Interviewer: The target is a nuclear transport factor 2 family protein from Companilactobacillus.

Target sequence: MNLQEMSDKMEIQEIMNRLSTCADDGDVEGQTMDFTDDAVFRVVHETTVNAEVKGKDNIYQMFNDPGLDFKFVYHLNGQCVINLHGDTADGVTYNQVTWQAKIDGKQTTMTECAKYNCKYVRTEQGWKIQELESNFVFSSPIK

Starting minibinder: SEKVQALKDMLAQLQEMAAKPDATIEELKAQLRSYSIFQIEFFETTSNPSEEMKALVLEQSQVAQKLRTALHNKEKAEKAQ

Predicted complex (target, then binder):
């Protein structure tokens, strides 16, 4: 692996780390800054596509109005495998998110395990996310 | 089935709110909250959803996105005052 490939993988890993930290901080501008203008965001539970949003502006709106009033969100990123092919890349990033919100008058804490299937493209402003598919493998309340 | 009917009922609620030109910020947020809670329960209680269920789930998300756009525009207009 040469220095350019090391740099590319480090940059893409920072994009995925920034996605998670901005989400936890409620920084929607930061969550979306690394998407291309025509990016696709998709949410999948098992085999069901429960959301598919096209365009960075639409992704912003989805992240900005998630429907729950979170007391906190806490992402922990894990395995980040990146396959480089010149000016494109693909990969998988694991994470676990724990969040708390009031549901039906009760404070509810949930933990969710996800695999992000991603496609990336090198642009004049650096690497960006062209496609992010969030596959939720497991979701469970925590007592 | 009862689950298909529940999906259709939620979709109708979302569609009714989306068609409401004078919906308030509070009404839009409440509908999005109700929708989010419905999704959590649906996925917790449903295994191997049918193709009809999957199509309804996706259609719900498309209408919910219209509510988010309306909410975003109303919040932006309120800040400009």
């Amino acid at each position: 692996m040469n220095l350019q490939e090391m740099s590319d993988k480090m940059e893409i890993q920072e994009i995925m780390n920034r996605l998670s930290t901005c989400a936890d901080d409620g920084d929607v501008e930061g969550q979306t800054m690394d998407f291309t203008d025509d990016a696709v965001f998709r949410v999948v539970h098992e085999t069901t596509v429960n959301a598919e949003v096209k365009g960075k502006d639409n992704i912003y709106q989805m992240f900005n109005d998630p429907g729950l009033d979170f007391k906190f969100v806490y992402h922990l990123n894990g395995q980040c495998v990146i396959n480089l092919h010149g000016d494109t890349a693909d990969g998988v990033t694991y994470n676990q998110v724990t969040w708390q919100a009031k549901i039906d008058g009760k404070q509810t804490t949930m933990t969710e395990c996800a695999k992000y299937n991603c496609k990336y493209v090198r642009t004049e402003q650096g690497w960006k996310i062209q496609e992010l598919e969030s596959n939720f493998v497991f979701s469970s309340p925590i007592k | 089935s009862e689950k298909v009917q529940a999906l259709k009922d939620m979709l109708a609620q979302l569609q009714e709110m989306a068609a409401k030109p004078d919906a308030t910020i509070e009404e839009l947020k409440a509908q999005l909250r109700s929708y989010s809670i419905f999704q959590i329960e649906f996925f917790e209680t449903t295994s191997n959803p049918s193709e009809e269920m999957k199509a309804l789930v996706l259609e719900q998300s498309q209408v919910a996105q219209k509510l988010r756009t309306a909410l975003h525009n109303k919040e932006k207009a309120e800040k400009a005052q």

Every structure and outcome here is a computed prediction, and none comes from an assay.

The first variant edits the binder with Arg68→Glu + Thr69→Gln. Arg68 lies against target Gln61, Met62 and Asp65, and Thr69 hydrogen-bonds to that Gln61. How does binding change?

Designer: Predicted binding erodes sharply, and no credible pose emerges. Glutamate probably repels target Asp65, though the Thr69 edit may also contribute.

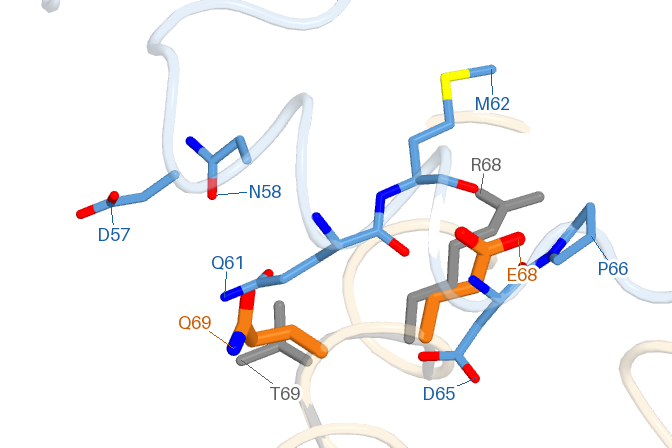
Arg68→Glu + Thr69→Gln, overlaid on the earlier pose near target Gln61, Met62 and Asp65, with old side chains gray, new ones orange and target residues blue. Here and below, any dashes link polar atoms that lie close in one sampled model; the discussion ignores those that don't recur across predictions.

Interviewer: Leu32 grazes target Asp65 and Gly67, while Ser61 meets target Ala51 and hydrogen-bonds to the Asn50 backbone. Is Leu32→Met + Ser61→Gln an upgrade?

Designer: No, it's a large predicted downgrade, again without a reliable pose. Glutamine may fit poorly against that target strand, but either edit could be responsible.

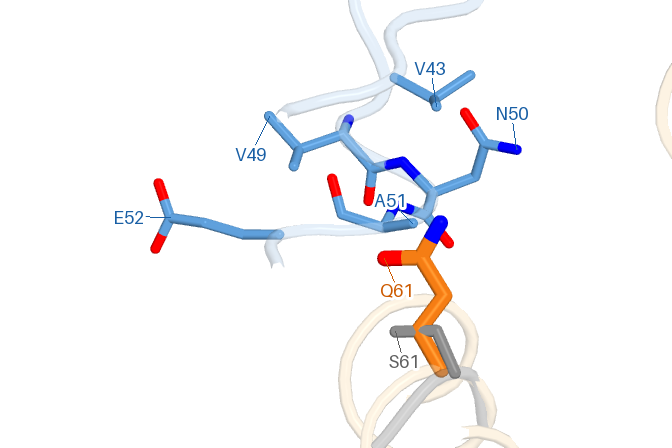
Ser61→Gln, overlaid on the earlier pose beside target Val49, Asn50 and Ala51.

Interviewer: Gln39 only brushes target Asn50. Does Gln39→Asn make the binder stick better?

Designer: Yes, it improves predicted binding and becomes the incumbent, the design to beat. Asn39 hydrogen-bonds to target Asn50, probably because the shorter side chain positions its amide better.

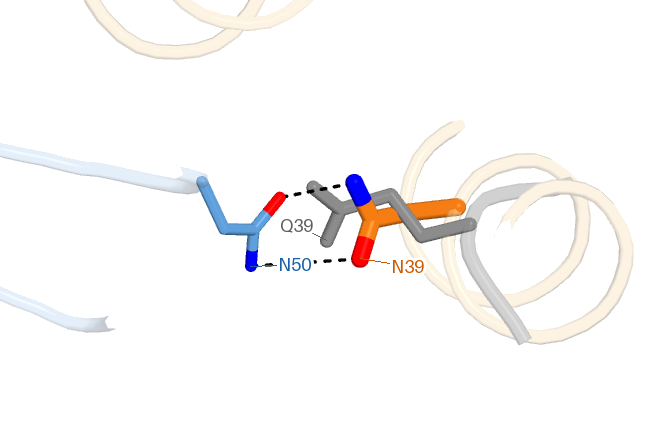
Gln39→Asn beside target Asn50.

Interviewer: Gln62 on the binder has no steady contact, and His72 rests on target Gln61. Does Gln62→Glu + His72→Tyr retain less affinity?

Designer: No, it's predicted to hold more, and both edits carry forward. Tyr72 keeps that contact, perhaps helped by its larger ring, while Glu62 stays unengaged. Binder Lys29, Leu32 and Arg33 settle onto the target's Pro66–Gly67 loop, although Ser36 and Arg68 lose hydrogen bonds to the target backbone. Neither edit can take sole credit.

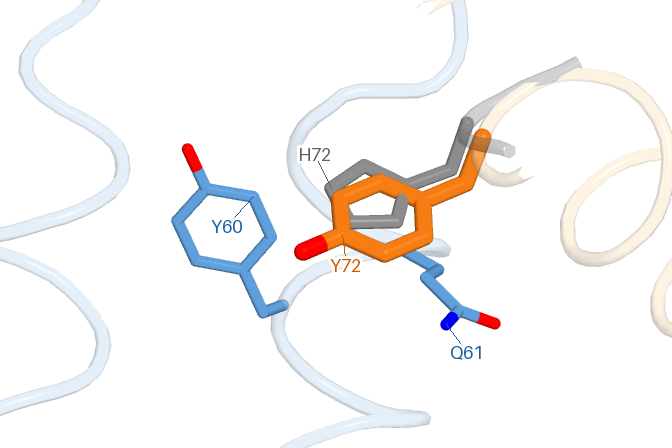
His72→Tyr beside target Tyr60 and Gln61.

Interviewer: Leu32 now sits on target Pro66, and Ser36 on target Gly67 and Leu68. Is binding impaired by Leu32→Phe + Ser36→Ala?

Designer: Yes, it's impaired in the prediction. Ala36 keeps serine's contacts, but Phe32 leaves the proline, and binder Arg33 comes off the loop. The ring may suit this spot less well than leucine.

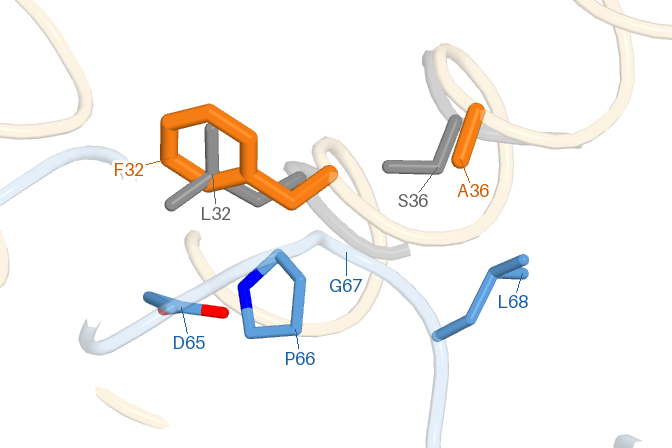
Leu32→Phe + Ser36→Ala along the target loop from Asp65 to Leu68.

Interviewer: Asn39 bonds to target Asn50. Arg68 lies along target Gln61 and Met62 and forms a salt bridge with Asp65. If I introduce Asn39→His + Arg68→Leu, does binding go down?

Designer: No, predicted binding holds steady, so the incumbent stays. His39 leans on target Asn50 without the hydrogen bond, and Leu68 keeps arginine's neighbors without the salt bridge. Packing may compensate, including new contacts from binder Lys54 and Leu58.

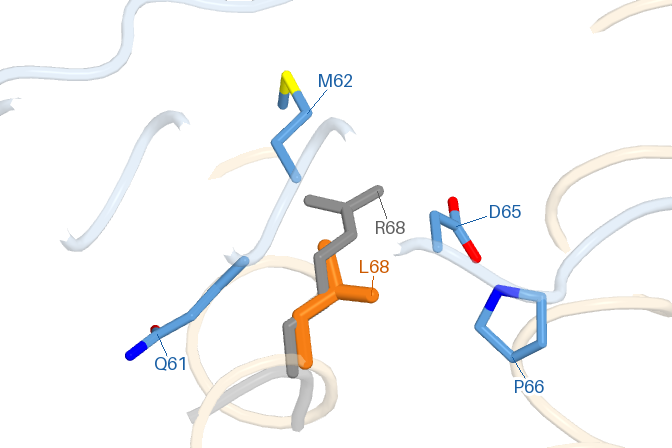
Arg68→Leu beside target Gln61, Met62 and Asp65.

Interviewer: Leu58 skims target Val49 and Glu52, and Leu71 rests on target Pro66. What does Leu58→His + Leu71→Met do?

Designer: It badly erodes predicted binding. His58 remains marginal, Met71 moves to target Asp65, and binder Lys29, Leu32 and Arg33 lose their hold on the Pro66–Gly67 loop. New polar contacts appear but apparently cannot replace that packing.

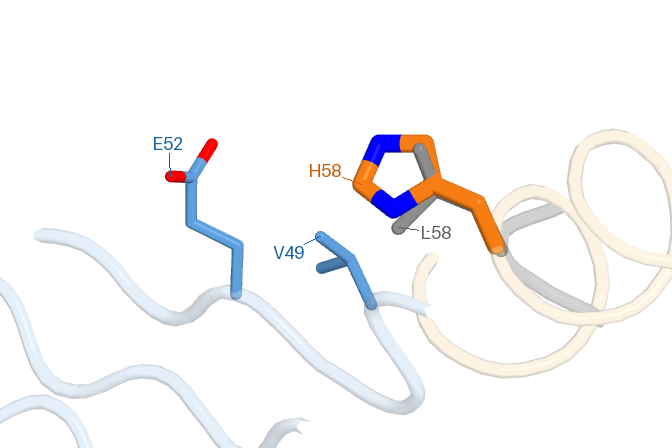
His58 replacing leucine near target Val49 and Glu52.

Interviewer: Is Leu32→Lys + Ser36→Gly an upgrade? Those residues cover target Pro66, Gly67 and Leu68.

Designer: No, it's a steep predicted downgrade. Lys32 gains a salt bridge and a backbone hydrogen bond at target Asp65, but leaves Pro66, and Gly36 has no steady contact. Close packing on the loop seems more valuable, and glycine may also loosen the helix.

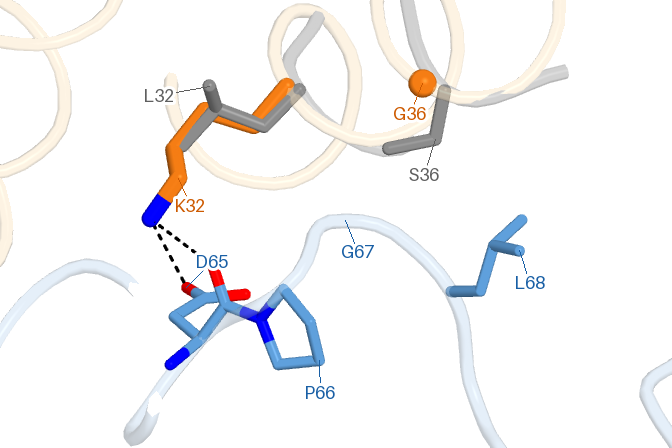
Leu32→Lys + Ser36→Gly beside target Asp65, Pro66, Gly67 and Leu68.

Interviewer: Glu44 touches target Met110, while binder Gln60 has no steady partner. Does Glu44→Arg + Gln60→Ile help it stick?

Designer: Yes, predicted binding improves, making this the incumbent. Arg44 only grazes target Met110 and Pro141, and Ile60 stays unengaged, so their own contacts explain little. The gain may be indirect: binder Pro49 and Leu58 now meet target Thr48 and Val49, and binder Glu41 no longer sits close to the like-charged target Asp104. Binder Lys54 does lose its bond to target Thr47.

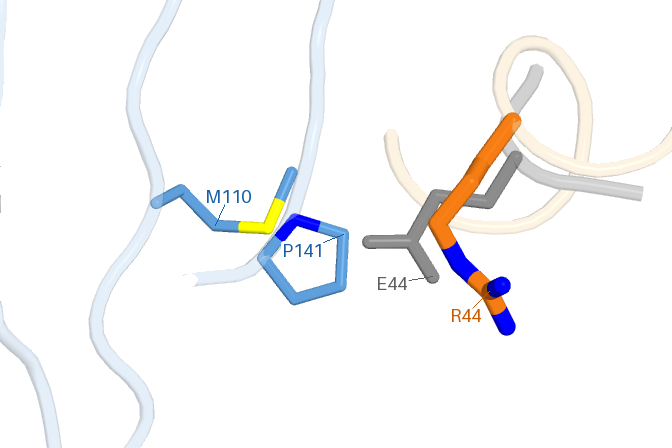
Glu44→Arg near target Met110 and Pro141.

Interviewer: Arg33 lies on target Gly67, and Arg68 still pairs with target Asp65. Does Arg33→Lys + Arg68→Leu retain less affinity?

Designer: No, it's predicted to retain about the same, and isn't adopted. Lys33 makes only glancing contacts, while Leu68 lies on target Met62 and Asp65. Again the salt bridge looks dispensable when a hydrophobic side chain fills the space.

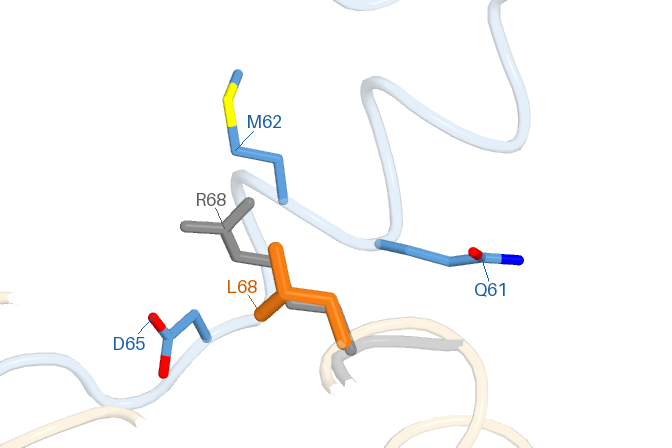
Arg68→Leu near target Gln61, Met62 and Asp65.

Interviewer: Ile40 nestles against target Leu68 and Trp99. Gln65 touches target Val53 and hydrogen-bonds to the Asn58 backbone. Is binding impaired by Ile40→Pro + Gln65→Arg?

Designer: Yes, severely, in the prediction. The pose shifts, leaving Pro40 faintly touching target Gln4 and Arg122, and Arg65 on target Glu14. Proline probably disrupts the helix as well as giving up the hydrophobic contact, though arginine may share the blame.

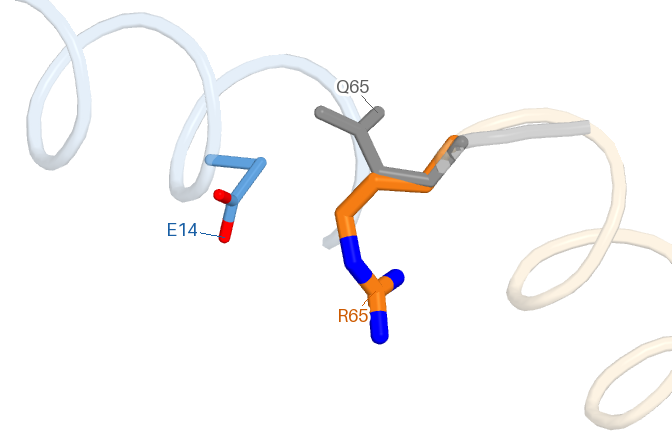
Gln65→Arg near target Glu14, with the old binder overlaid on the new pose.

Interviewer: Glu16, in the binder's first helix, has no steady target contact. With Glu16→Ala, does binding go down?

Designer: No, predicted binding holds steady, and the edit isn't kept. Ala16 is equally unengaged, as expected away from the interface.

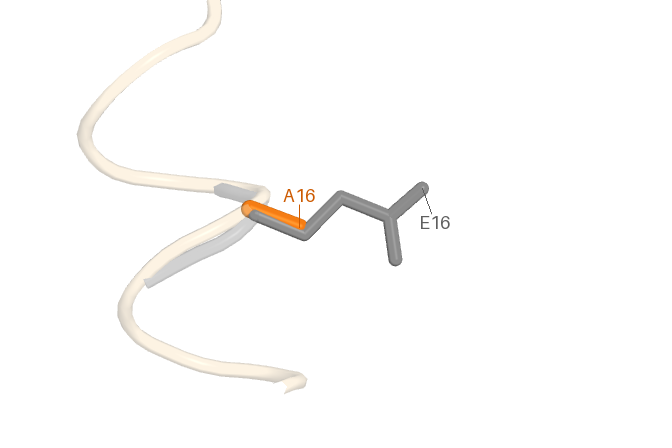
Glu16→Ala, with no target residue close enough to draw.

Interviewer: How does Ile40→Pro + Arg68→Glu change binding? Ile40 contacts target Leu68 and Trp99, and Arg68 bridges to target Asp65.

Designer: Predicted binding erodes drastically, with no dependable pose. A distorted helix and charge repulsion are both plausible. Each edit has appeared in another heavy loss, but neither has appeared alone.

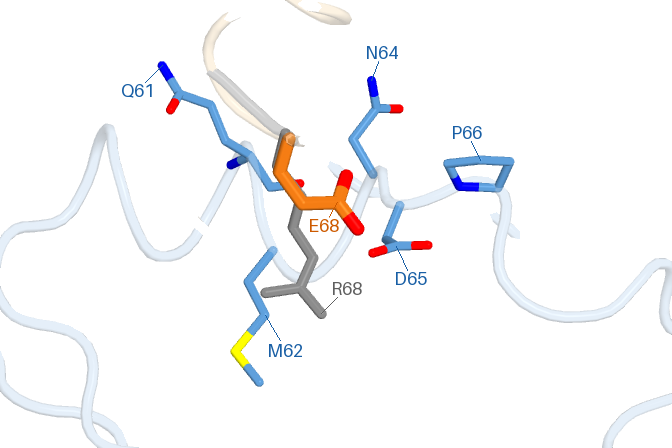
Arg68→Glu, overlaid on the earlier pose near target Gln61, Met62 and Asp65.

Interviewer: Ser61 bonds to the target's Asn50 backbone, and Tyr72 rests on target Tyr60 and Gln61. Is Ser61→Leu + Tyr72→Val an upgrade?

Designer: No, it's a predicted sideways move, so the incumbent stands. The pose shifts: Leu61 meets target Val49 and Ala51, Val72 meets target Asp57, Asn58 and Gln61, and binder Arg33 forms a salt bridge with target Asp65. Position 61 can apparently take a larger, hydrophobic residue when the interface rearranges.

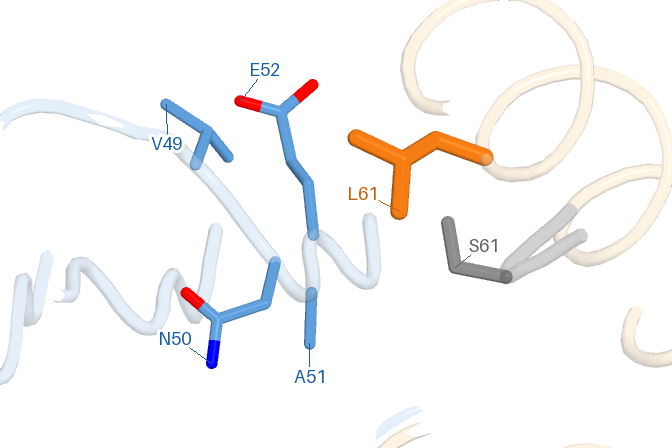
Ser61→Leu beside target Val49, Asn50 and Ala51.

Interviewer: Leu32 covers target Pro66, and Leu58 covers target Val49. Does Leu32→Ala + Leu58→Ala make it stick better?

Designer: No, it makes predicted binding much worse. Ala32 hardly reaches the loop, and Ala58 has no lasting contact. Methyl groups are probably too short to replace these leucines.

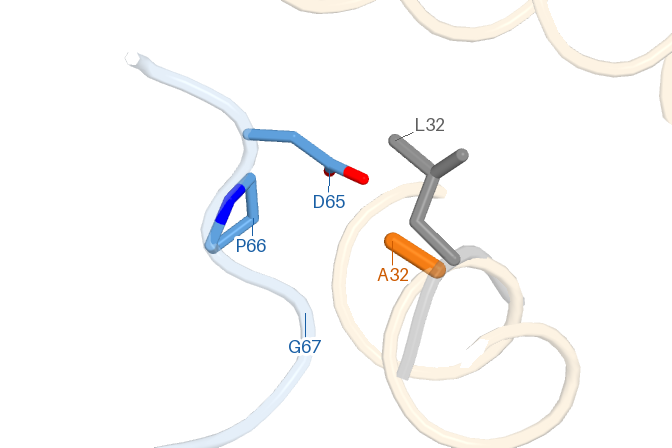
Leu32→Ala near target Asp65, Pro66 and Gly67.

Interviewer: Arg33 rests on target Gly67. Does Arg33→Leu retain less affinity?

Designer: No, computed affinity is about the same, and arginine stays. Leu33 finds target Leu68, while binder Lys29, Leu32 and Leu71 come off target Pro66. The new hydrophobic contact may offset those losses, and a positive charge here seems optional.

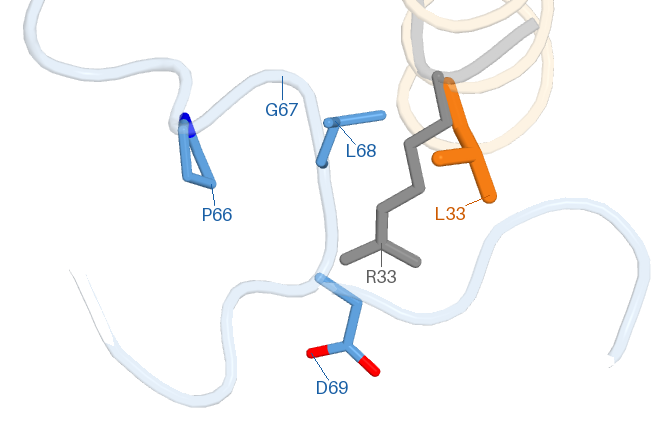
Arg33→Leu beside target Pro66, Gly67 and Leu68.

Interviewer: Val57 presses on target Asn50, and Gln65 engages target Val53 and Asn58. Is binding impaired by Val57→Leu + Gln65→Gly?

Designer: Yes, it's heavily impaired in the model. Both new residues make only faint contact, and binder Ser61 loses its bond to the target backbone. Glycine removes the amide and may weaken the helix, while leucine may fit worse than valine.

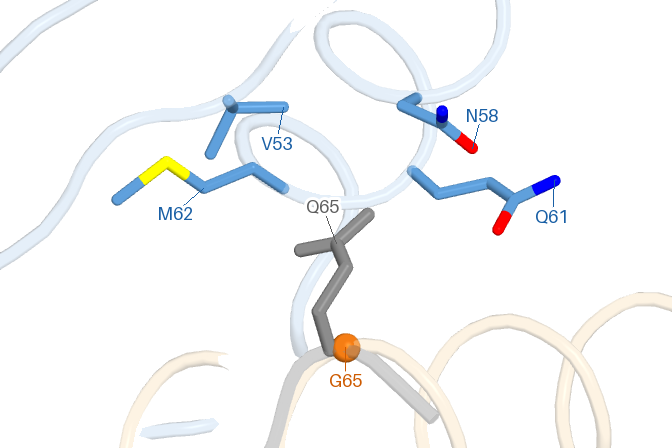
Gln65→Gly near target Val53, Asn58 and Gln61.

Interviewer: Leu32 sits on target Pro66, and Lys54 just brushes target Thr47 and Thr48. If I introduce Leu32→Gly + Lys54→Leu, does binding go down?

Designer: Yes, predicted binding drops steeply. Leu54 settles on target Thr48, but Gly32 leaves the proline, and binder Asn39 and Ser61 both lose their bonds to target Asn50. Losing Leu32 is the likelier cause, since every variant replacing it fares worse, though always alongside another edit.

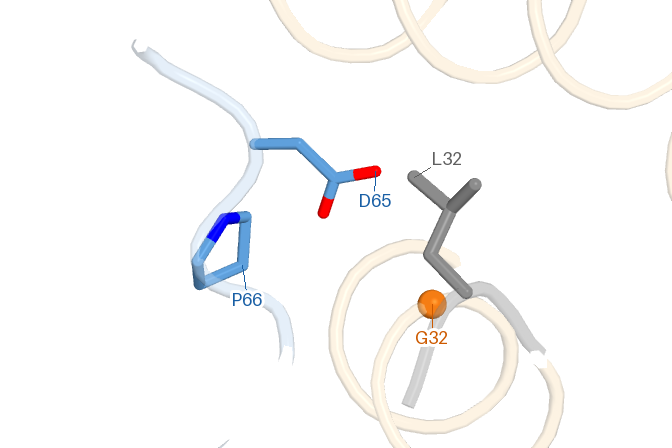
Leu32→Gly near target Asp65 and Pro66.

Interviewer: Which design is best overall, and what does this target want?

Designer: The best carries Gln39→Asn + Glu44→Arg + Gln60→Ile + Gln62→Glu + His72→Tyr. It has a confidently modelled interface and is predicted to bind far better than the start.

Final sequence: SEKVQALKDMLAQLQEMAAKPDATIEELKAQLRSYSIFNIEFFRTTSNPSEEMKALVLEISEVAQKLRTALYNKEKAEKAQ

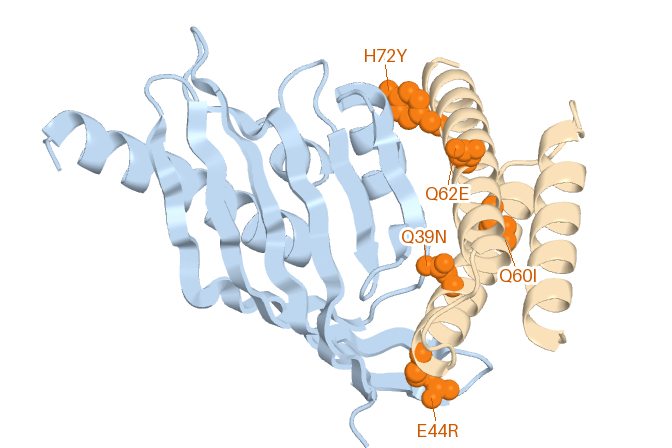
The final complex, with the target pale blue, the binder pale orange and side chains that differ from the start as orange spheres.

Designer: The predictions favor close packing by the binder's second and third helices. Keep leucines at 32 and 71 by target Pro66, and at 58 by target Val49. Keep Ser36 against the target's Gly67 and Leu68, and hydrophobic Ile40 against its Leu68 and Trp99. Binder Ile37 and Phe43 also contact the target but were never varied.

Around target Asn50, the predictions favor Asn39, the only gain traced to a single edit, with compact Val57 and Ser61. Along the target's Asn58–Met62 helix, they favor the amide of Gln65, the hydroxyl of Thr69 and the ring of Tyr72. Binder positions 33 and 68 accept arginine or leucine.

They disfavor an acidic residue at 68 facing target Asp65, proline or glycine in the contacting helices, and trading away Leu32, even for a salt bridge. Those warnings all rest on paired edits, so the blame on any one residue remains an inference.